User: The target is a Pseudomonadota transcription factor of the ArsR/SmtB family: MNQKEAVSKFDALASELRLDIVKLLVQFGDDGLVAGEISLQLAIPPTNLSFHLKTLTHAGLVYVEQEGRFSALSC

The starting nanobody is: QVQLQESGGGLVQAGGSLRLTCALSERAASLPFHGWFRQPPGKEREFVASLVWVVDKAHYTDSVKGRFTISRDNAENTLYLQMNSLKTEDTAVYYCAAVRRNRGFGAEYYDYWGQGTQVTVSS

Folding the sequences together gives this model.
Amino acid sequence: MNQKEAVSKFDALASELRLDIVKLLVQFGDDGLVAGEISLQLAIPPTNLSFHLKTLTHAGLVYVEQEGRFSALSC
Amino acid sequence: QVQLQESGGGLVQAGGSLRLTCALSERAASLPFHGWFRQPPGKEREFVASLVWVVDKAHYTDSVKGRFTISRDNAENTLYLQMNSLKTEDTAVYYCAAVRRNRGFGAEYYDYWGQGTQVTVSS
Repeated sequence: MNQKEAVSKFDALASELRLDIVKLLVQFGDDGLVAGEISLQLAIPPTNLSFHLKTLTHAGLVYVEQEGRFSALSC
Repeated sequence: QVQLQESGGGLVQAGGSLRLTCALSERAASLPFHGWFRQPPGKEREFVASLVWVVDKAHYTDSVKGRFTISRDNAENTLYLQMNSLKTEDTAVYYCAAVRRNRGFGAEYYDYWGQGTQVTVSS
């Protein structure tokens, strides 16, 4: 991992809410969670969650995999 | 095995306090979502509180907000419900519960349950 990638990951985690999302996803490993589960459990409105998940995905901290009509998010 | 066991119920006067304890087996303690439910006399089991323990995020039904606190001692694998300012309406059998995946607050979303402990609040 180069310095640019490391800084991007630290910037993405400089948020209590994004850190909580990552901590929660770690519990589920490769199985992950769907956005609705994260929104429910962390009390994050869906539109706010979408922006946070984009930030985490862009930094390479969270991965998206399509599972039927829903996308699974995992670290 | 996933096992949960409540204790700490009893008779208490209105305005009083009571602390419920839920002993979690190691398998139960590894589950991400824990909750407390209650069953008032003649009614269905209803949501009281839940905890996402890894991030210490709690949820409460409106009628207990500000009076009840859910918490967990990770070293002792113990879930708590601190109940303050008790009302006669809080009289119920209280259950702790756990689940691996949780898509709602209702009892139908929880898979593992204790046997319950009676809380009776007298006026």

How does it sit on the target?

Advisor: It lies against a mostly helical patch. Numbering sequentially along each chain, rather than by an antibody scheme, CDR1 residues Pro32 and Phe33 cover target Phe28. CDR2 residues Val52, Val54 and Val55 rest against target Asp20, Lys23, Leu24, Gln27 and Gln41, while CDR3 arginines pair with target Asp31 and Glu37. Every structure and binding outcome here is a computed prediction, not a measurement.

User: Could valine 55 to serine boost the binder's predicted affinity?

Advisor: No, it likely reduces binding sharply. Val55 lies against target Asp20 and Lys23, and with serine no reliable pose emerges. A small polar group may be a poor substitute for that nonpolar contact.

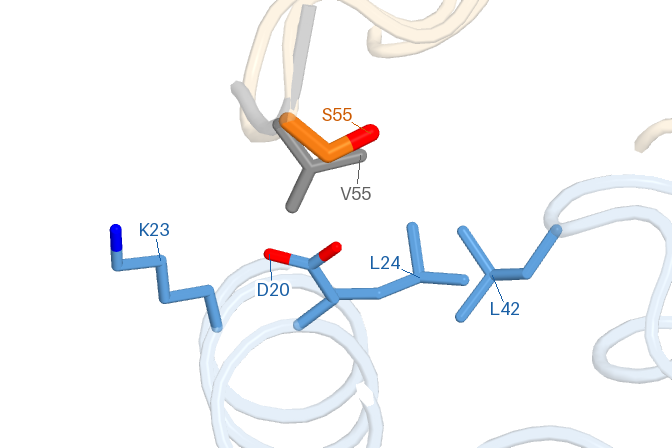
Valine 55 to serine, overlaid on the earlier pose near target Asp20 and Lys23, with the old side chain gray, the new one orange and target residues blue. Throughout, dashed lines are the polar contacts of just the one model drawn; a bond that most other predictions lack is treated as absent in the text.

User: Is arginine 101 to tryptophan an improvement or a regression?

Advisor: A large predicted regression. Arg101 touches target Phe28, hydrogen-bonds to the Gly32 backbone and forms a salt bridge with Glu37. Tryptophan cannot supply that charge, which may be why the variant has no dependable placement.

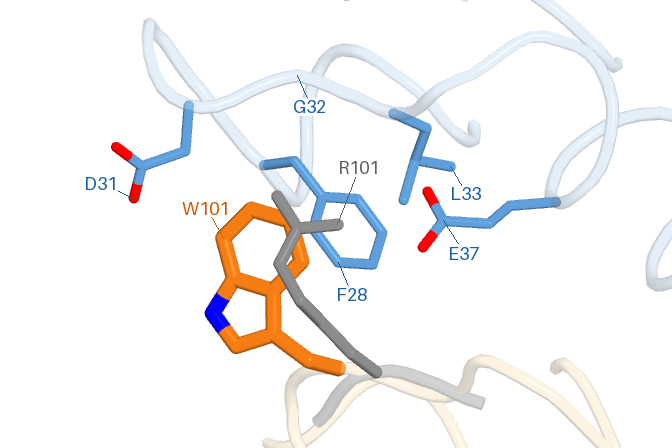
Arginine 101 to tryptophan, near target Phe28, Gly32 and Glu37.

User: Does lysine 57 to arginine cost us anything?

Advisor: Yes, predicted binding drops. Arginine keeps lysine's contact with target Leu42, adding a hydrogen bond to its backbone and a salt bridge with Asp20. These contacts don't explain the loss.

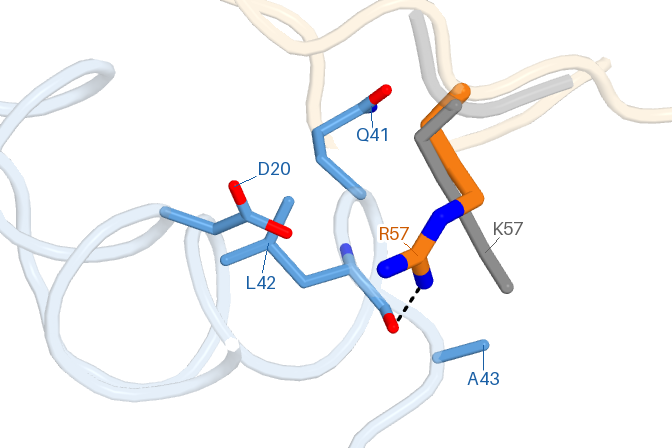
Lysine 57 to arginine, near target Asp20 and Leu42.

User: Could phenylalanine 33 to valine strengthen modelled binding?

Advisor: No, it is predicted to weaken it greatly. The ring spans target Leu24, Phe28 and Gln41, whereas valine only grazes Gln41 and seems too short to fill the space. Binder Arg103 also stops packing against target Glu37.

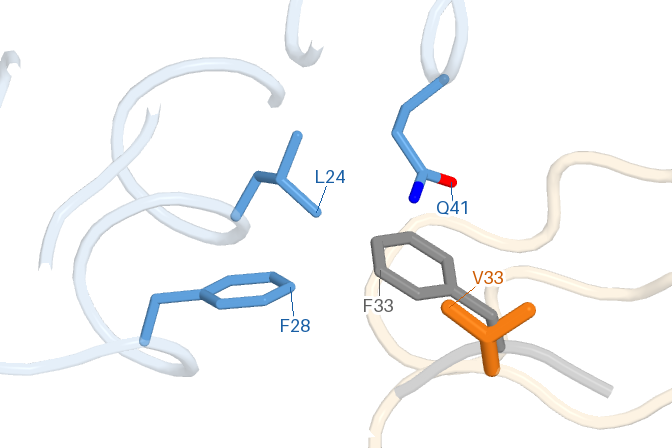
Phenylalanine 33 to valine, near target Leu24, Phe28 and Gln41.

User: Is phenylalanine 105 to leucine better or worse than the incumbent?

Advisor: Worse, by prediction. Both side chains rest on target Leu40, so no lost partner accounts for it. The broader ring may simply cover that residue better.

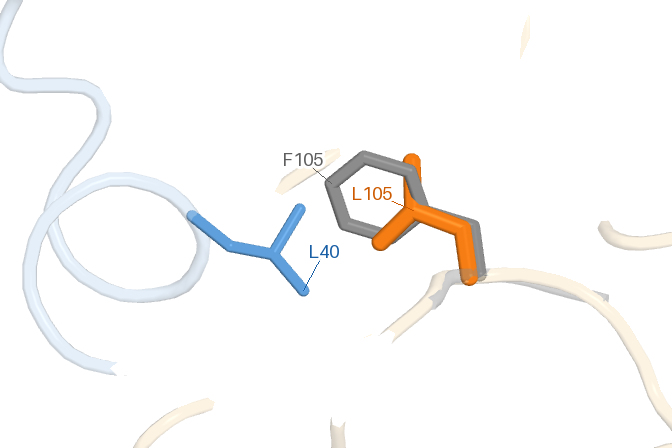
Phenylalanine 105 to leucine, beside target Leu40.

User: Is there a cost to changing valine 52 to glutamate?

Advisor: Yes, a heavy loss of binding is expected. Val52 sits against target Gln41, and the variant finds no convincing pose. Burying a charge there is a plausible cause.

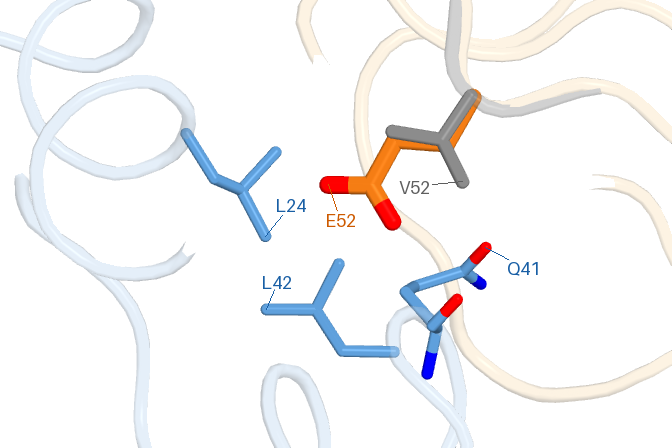
Valine 52 to glutamate, overlaid on the earlier pose near target Leu24, Gln41 and Leu42.

User: Could glycine 104 to methionine help?

Advisor: No, predicted binding falls steeply. Gly104 just brushes target Leu40, and with methionine the complex becomes uncertain. The loop may need glycine's small size or backbone freedom.

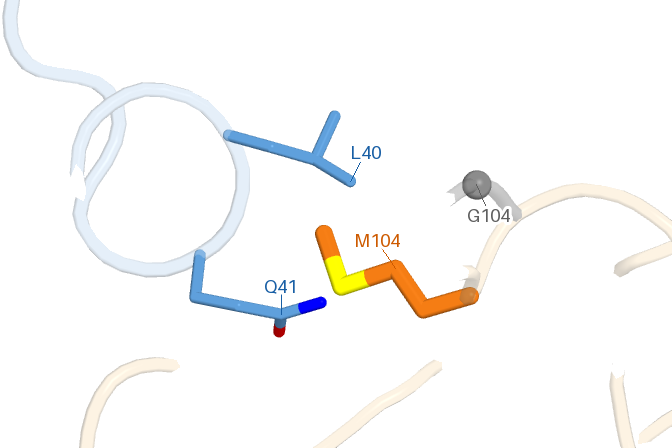
Glycine 104 to methionine, overlaid on the earlier pose near target Leu40 and Gln41.

User: The next step is valine 55 to tyrosine. Improvement or regression?

Advisor: A large computed regression. Valine's fit against target Asp20 and Lys23 gives way to an unreliable pose. Since serine also fares badly, the site appears to prefer something both compact and nonpolar.

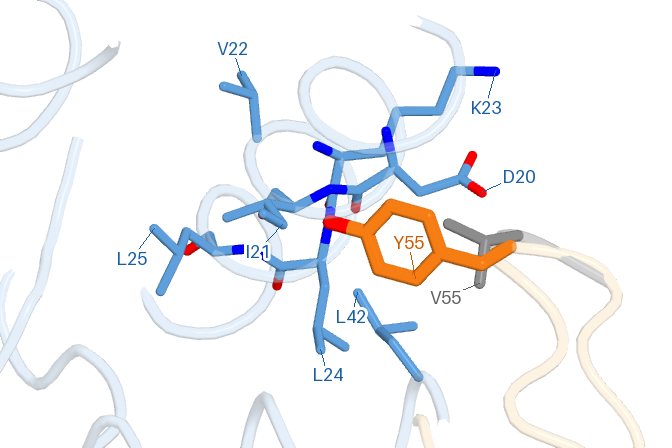
Valine 55 to tyrosine, overlaid on the earlier pose near target Asp20, Lys23 and Leu24.

User: Does proline 32 to leucine cost anything?

Advisor: Yes, a great deal of predicted binding. Proline contacts target Phe28, and leucine reaches Leu24 and Gln27 too. However, binder Phe33 loses target Leu24, and binder Arg101 ends up near the like charge of target Arg69. The extra bulk may disturb the surrounding fit.

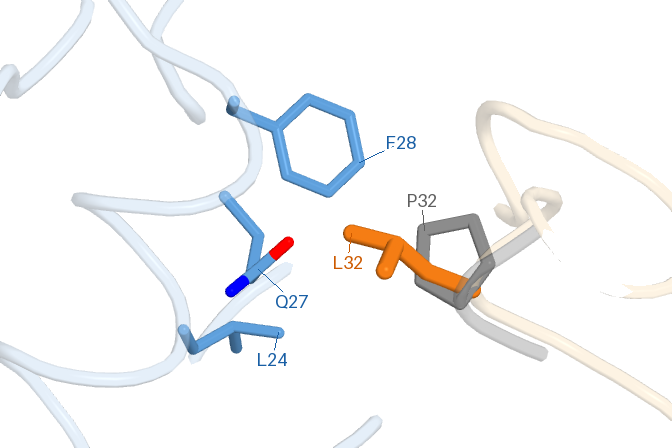
Proline 32 to leucine, near target Leu24, Gln27 and Phe28.

User: Could asparagine 102 to glutamate raise predicted affinity?

Advisor: No, it likely lowers it. Glutamate keeps the backbone hydrogen bond to target Gln41 and adds packing and another hydrogen bond there. Meanwhile, binder Arg103 loses its packing against target Glu37, which may offset those gains.

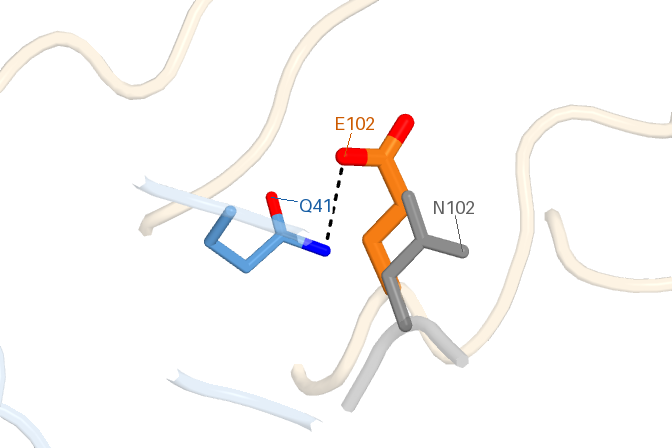
Asparagine 102 to glutamate, beside target Gln41.

User: How does phenylalanine 33 to glutamine compare with the incumbent?

Advisor: It is a severe predicted regression. Without the ring against target Leu24, Phe28 and Gln41, the binder cannot be placed with confidence. Together with the valine result, this suggests that both size and hydrophobicity matter here.

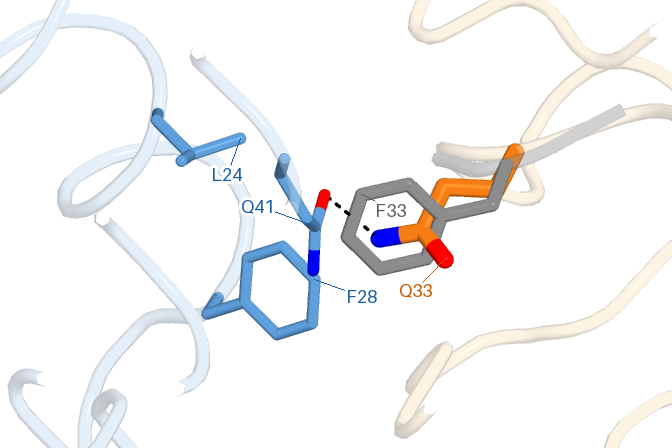
Phenylalanine 33 to glutamine, near target Leu24, Phe28 and Gln41.

User: Does arginine 100 to tyrosine cost us anything?

Advisor: No, it gains predicted binding. Tyrosine keeps the contact with target Phe28 and replaces the salt bridge to Asp31 with a hydrogen bond. Its ring may suit Phe28 better while its hydroxyl still satisfies the aspartate. This variant becomes the incumbent.

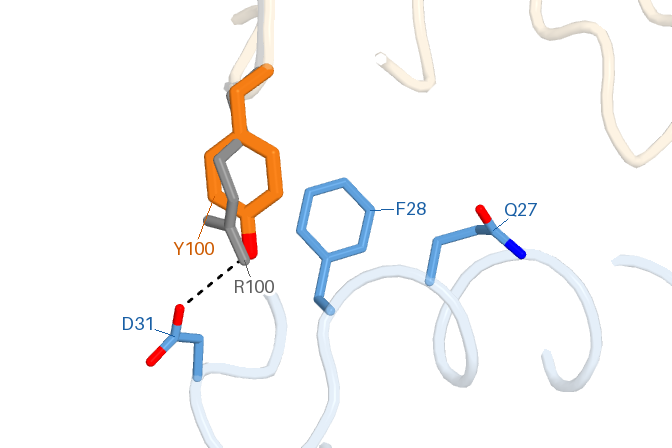
Arginine 100 to tyrosine, near target Phe28 and Asp31.

User: Could asparagine 102 to glycine improve on that?

Advisor: Yes, it is predicted to boost binding. Glycine gives up the packing that asparagine makes against target Gln41 in the incumbent, but keeps the backbone hydrogen bond. Binder Val54 also regains contact with target Leu24. Given glutamate's result, the backbone seems to matter most here, and dropping the side chain may let the loop settle. The incumbent now carries both Tyr100 and Gly102.

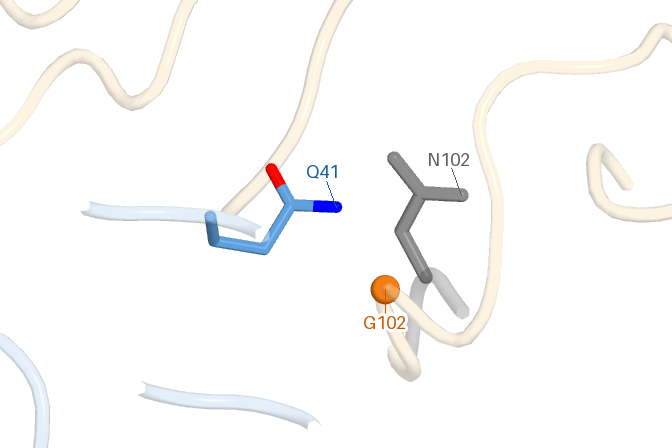
Asparagine 102 to glycine, beside target Gln41.

User: Is serine 30 to phenylalanine an improvement or a regression?

Advisor: Neither; predicted binding is about level. Serine hardly reaches target Gln27, and phenylalanine hydrogen-bonds to it only through the binder's backbone, so the ring apparently adds little. The incumbent keeps Ser30.

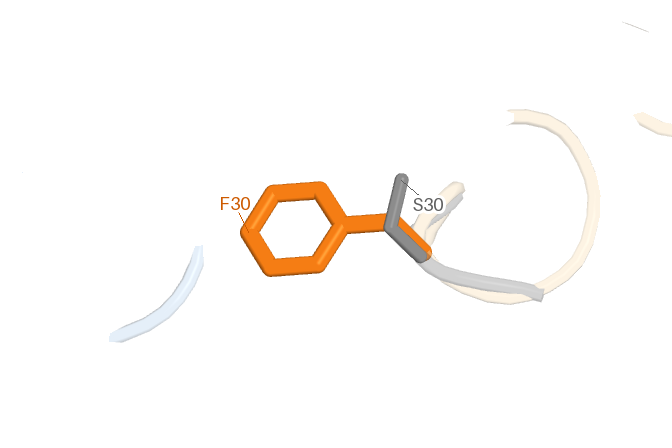
Serine 30 to phenylalanine, with no target residue close enough to draw.

User: Do we lose anything with proline 32 to tyrosine?

Advisor: Yes, modelled binding is far weaker. Tyrosine retains target Phe28, leans on Gln27 and hydrogen-bonds to its backbone. But as in the leucine step, binder Phe33 loses target Leu24, suggesting that a larger neighbor shifts it.

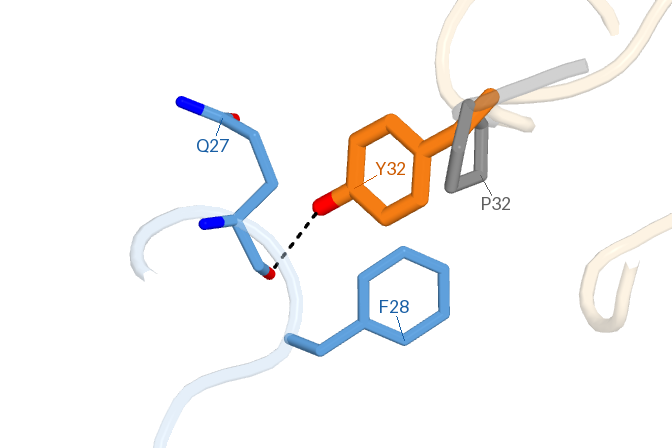
Proline 32 to tyrosine, near target Gln27 and Phe28.

User: Could proline 32 to tryptophan boost predicted affinity?

Advisor: No, it likely cuts it sharply. Proline's contact with target Phe28 gives way to no trustworthy pose. All three larger replacements fare badly, so proline's compactness or rigidity probably matters.

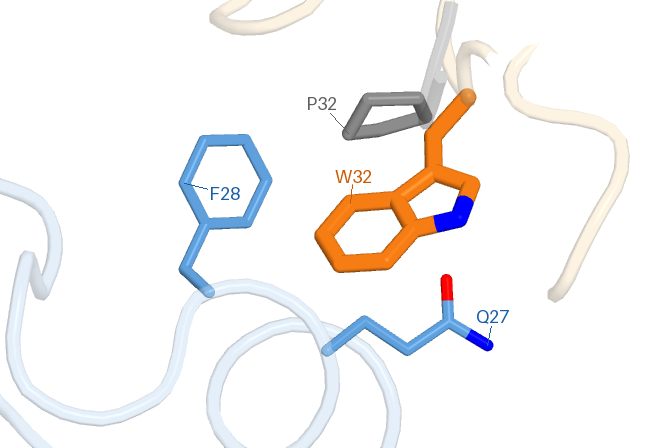
Proline 32 to tryptophan, near target Gln27 and Phe28.

User: Which design is best overall?

Advisor: The one combining arginine 100 to tyrosine with asparagine 102 to glycine. It is predicted to bind far better than the start, with a confidently modelled interface.

Its sequence is: QVQLQESGGGLVQAGGSLRLTCALSERAASLPFHGWFRQPPGKEREFVASLVWVVDKAHYTDSVKGRFTISRDNAENTLYLQMNSLKTEDTAVYYCAAVYRGRGFGAEYYDYWGQGTQVTVSS

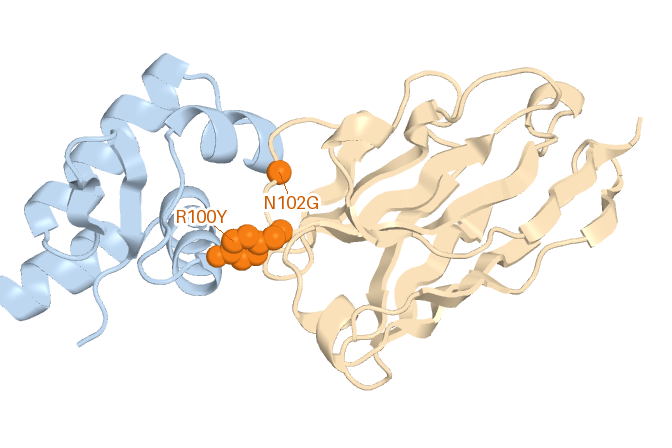
The final complex, with the target pale blue, the binder pale orange and side chains that differ from the start as orange spheres.

User: What does this target want from a binder?

Advisor: The predictions favor close nonpolar packing around target Leu24, Phe28 and Gln41, supplied by the binder's compact Pro32, aromatic Phe33, and Val52 and Val54. Alongside, they favor small, nonpolar Val55 against target Asp20 and Lys23, Phe105 over leucine at target Leu40, and Lys57 over arginine at target Leu42.

Among polar contacts, they favor binder Tyr100 linking target Phe28 and Asp31, and positively charged Arg101 facing target Glu37. Binder His59 hydrogen-bonds to the backbone of target Gln41, while binder Gly102 engages that residue through its own backbone.

In the binder, they argue against bulk at 32, 55, 102 and 104, negative charge at 52, serine at 55, and losing the ring at 33. Extra contacts alone are a poor guide, especially when a neighbor loses its own.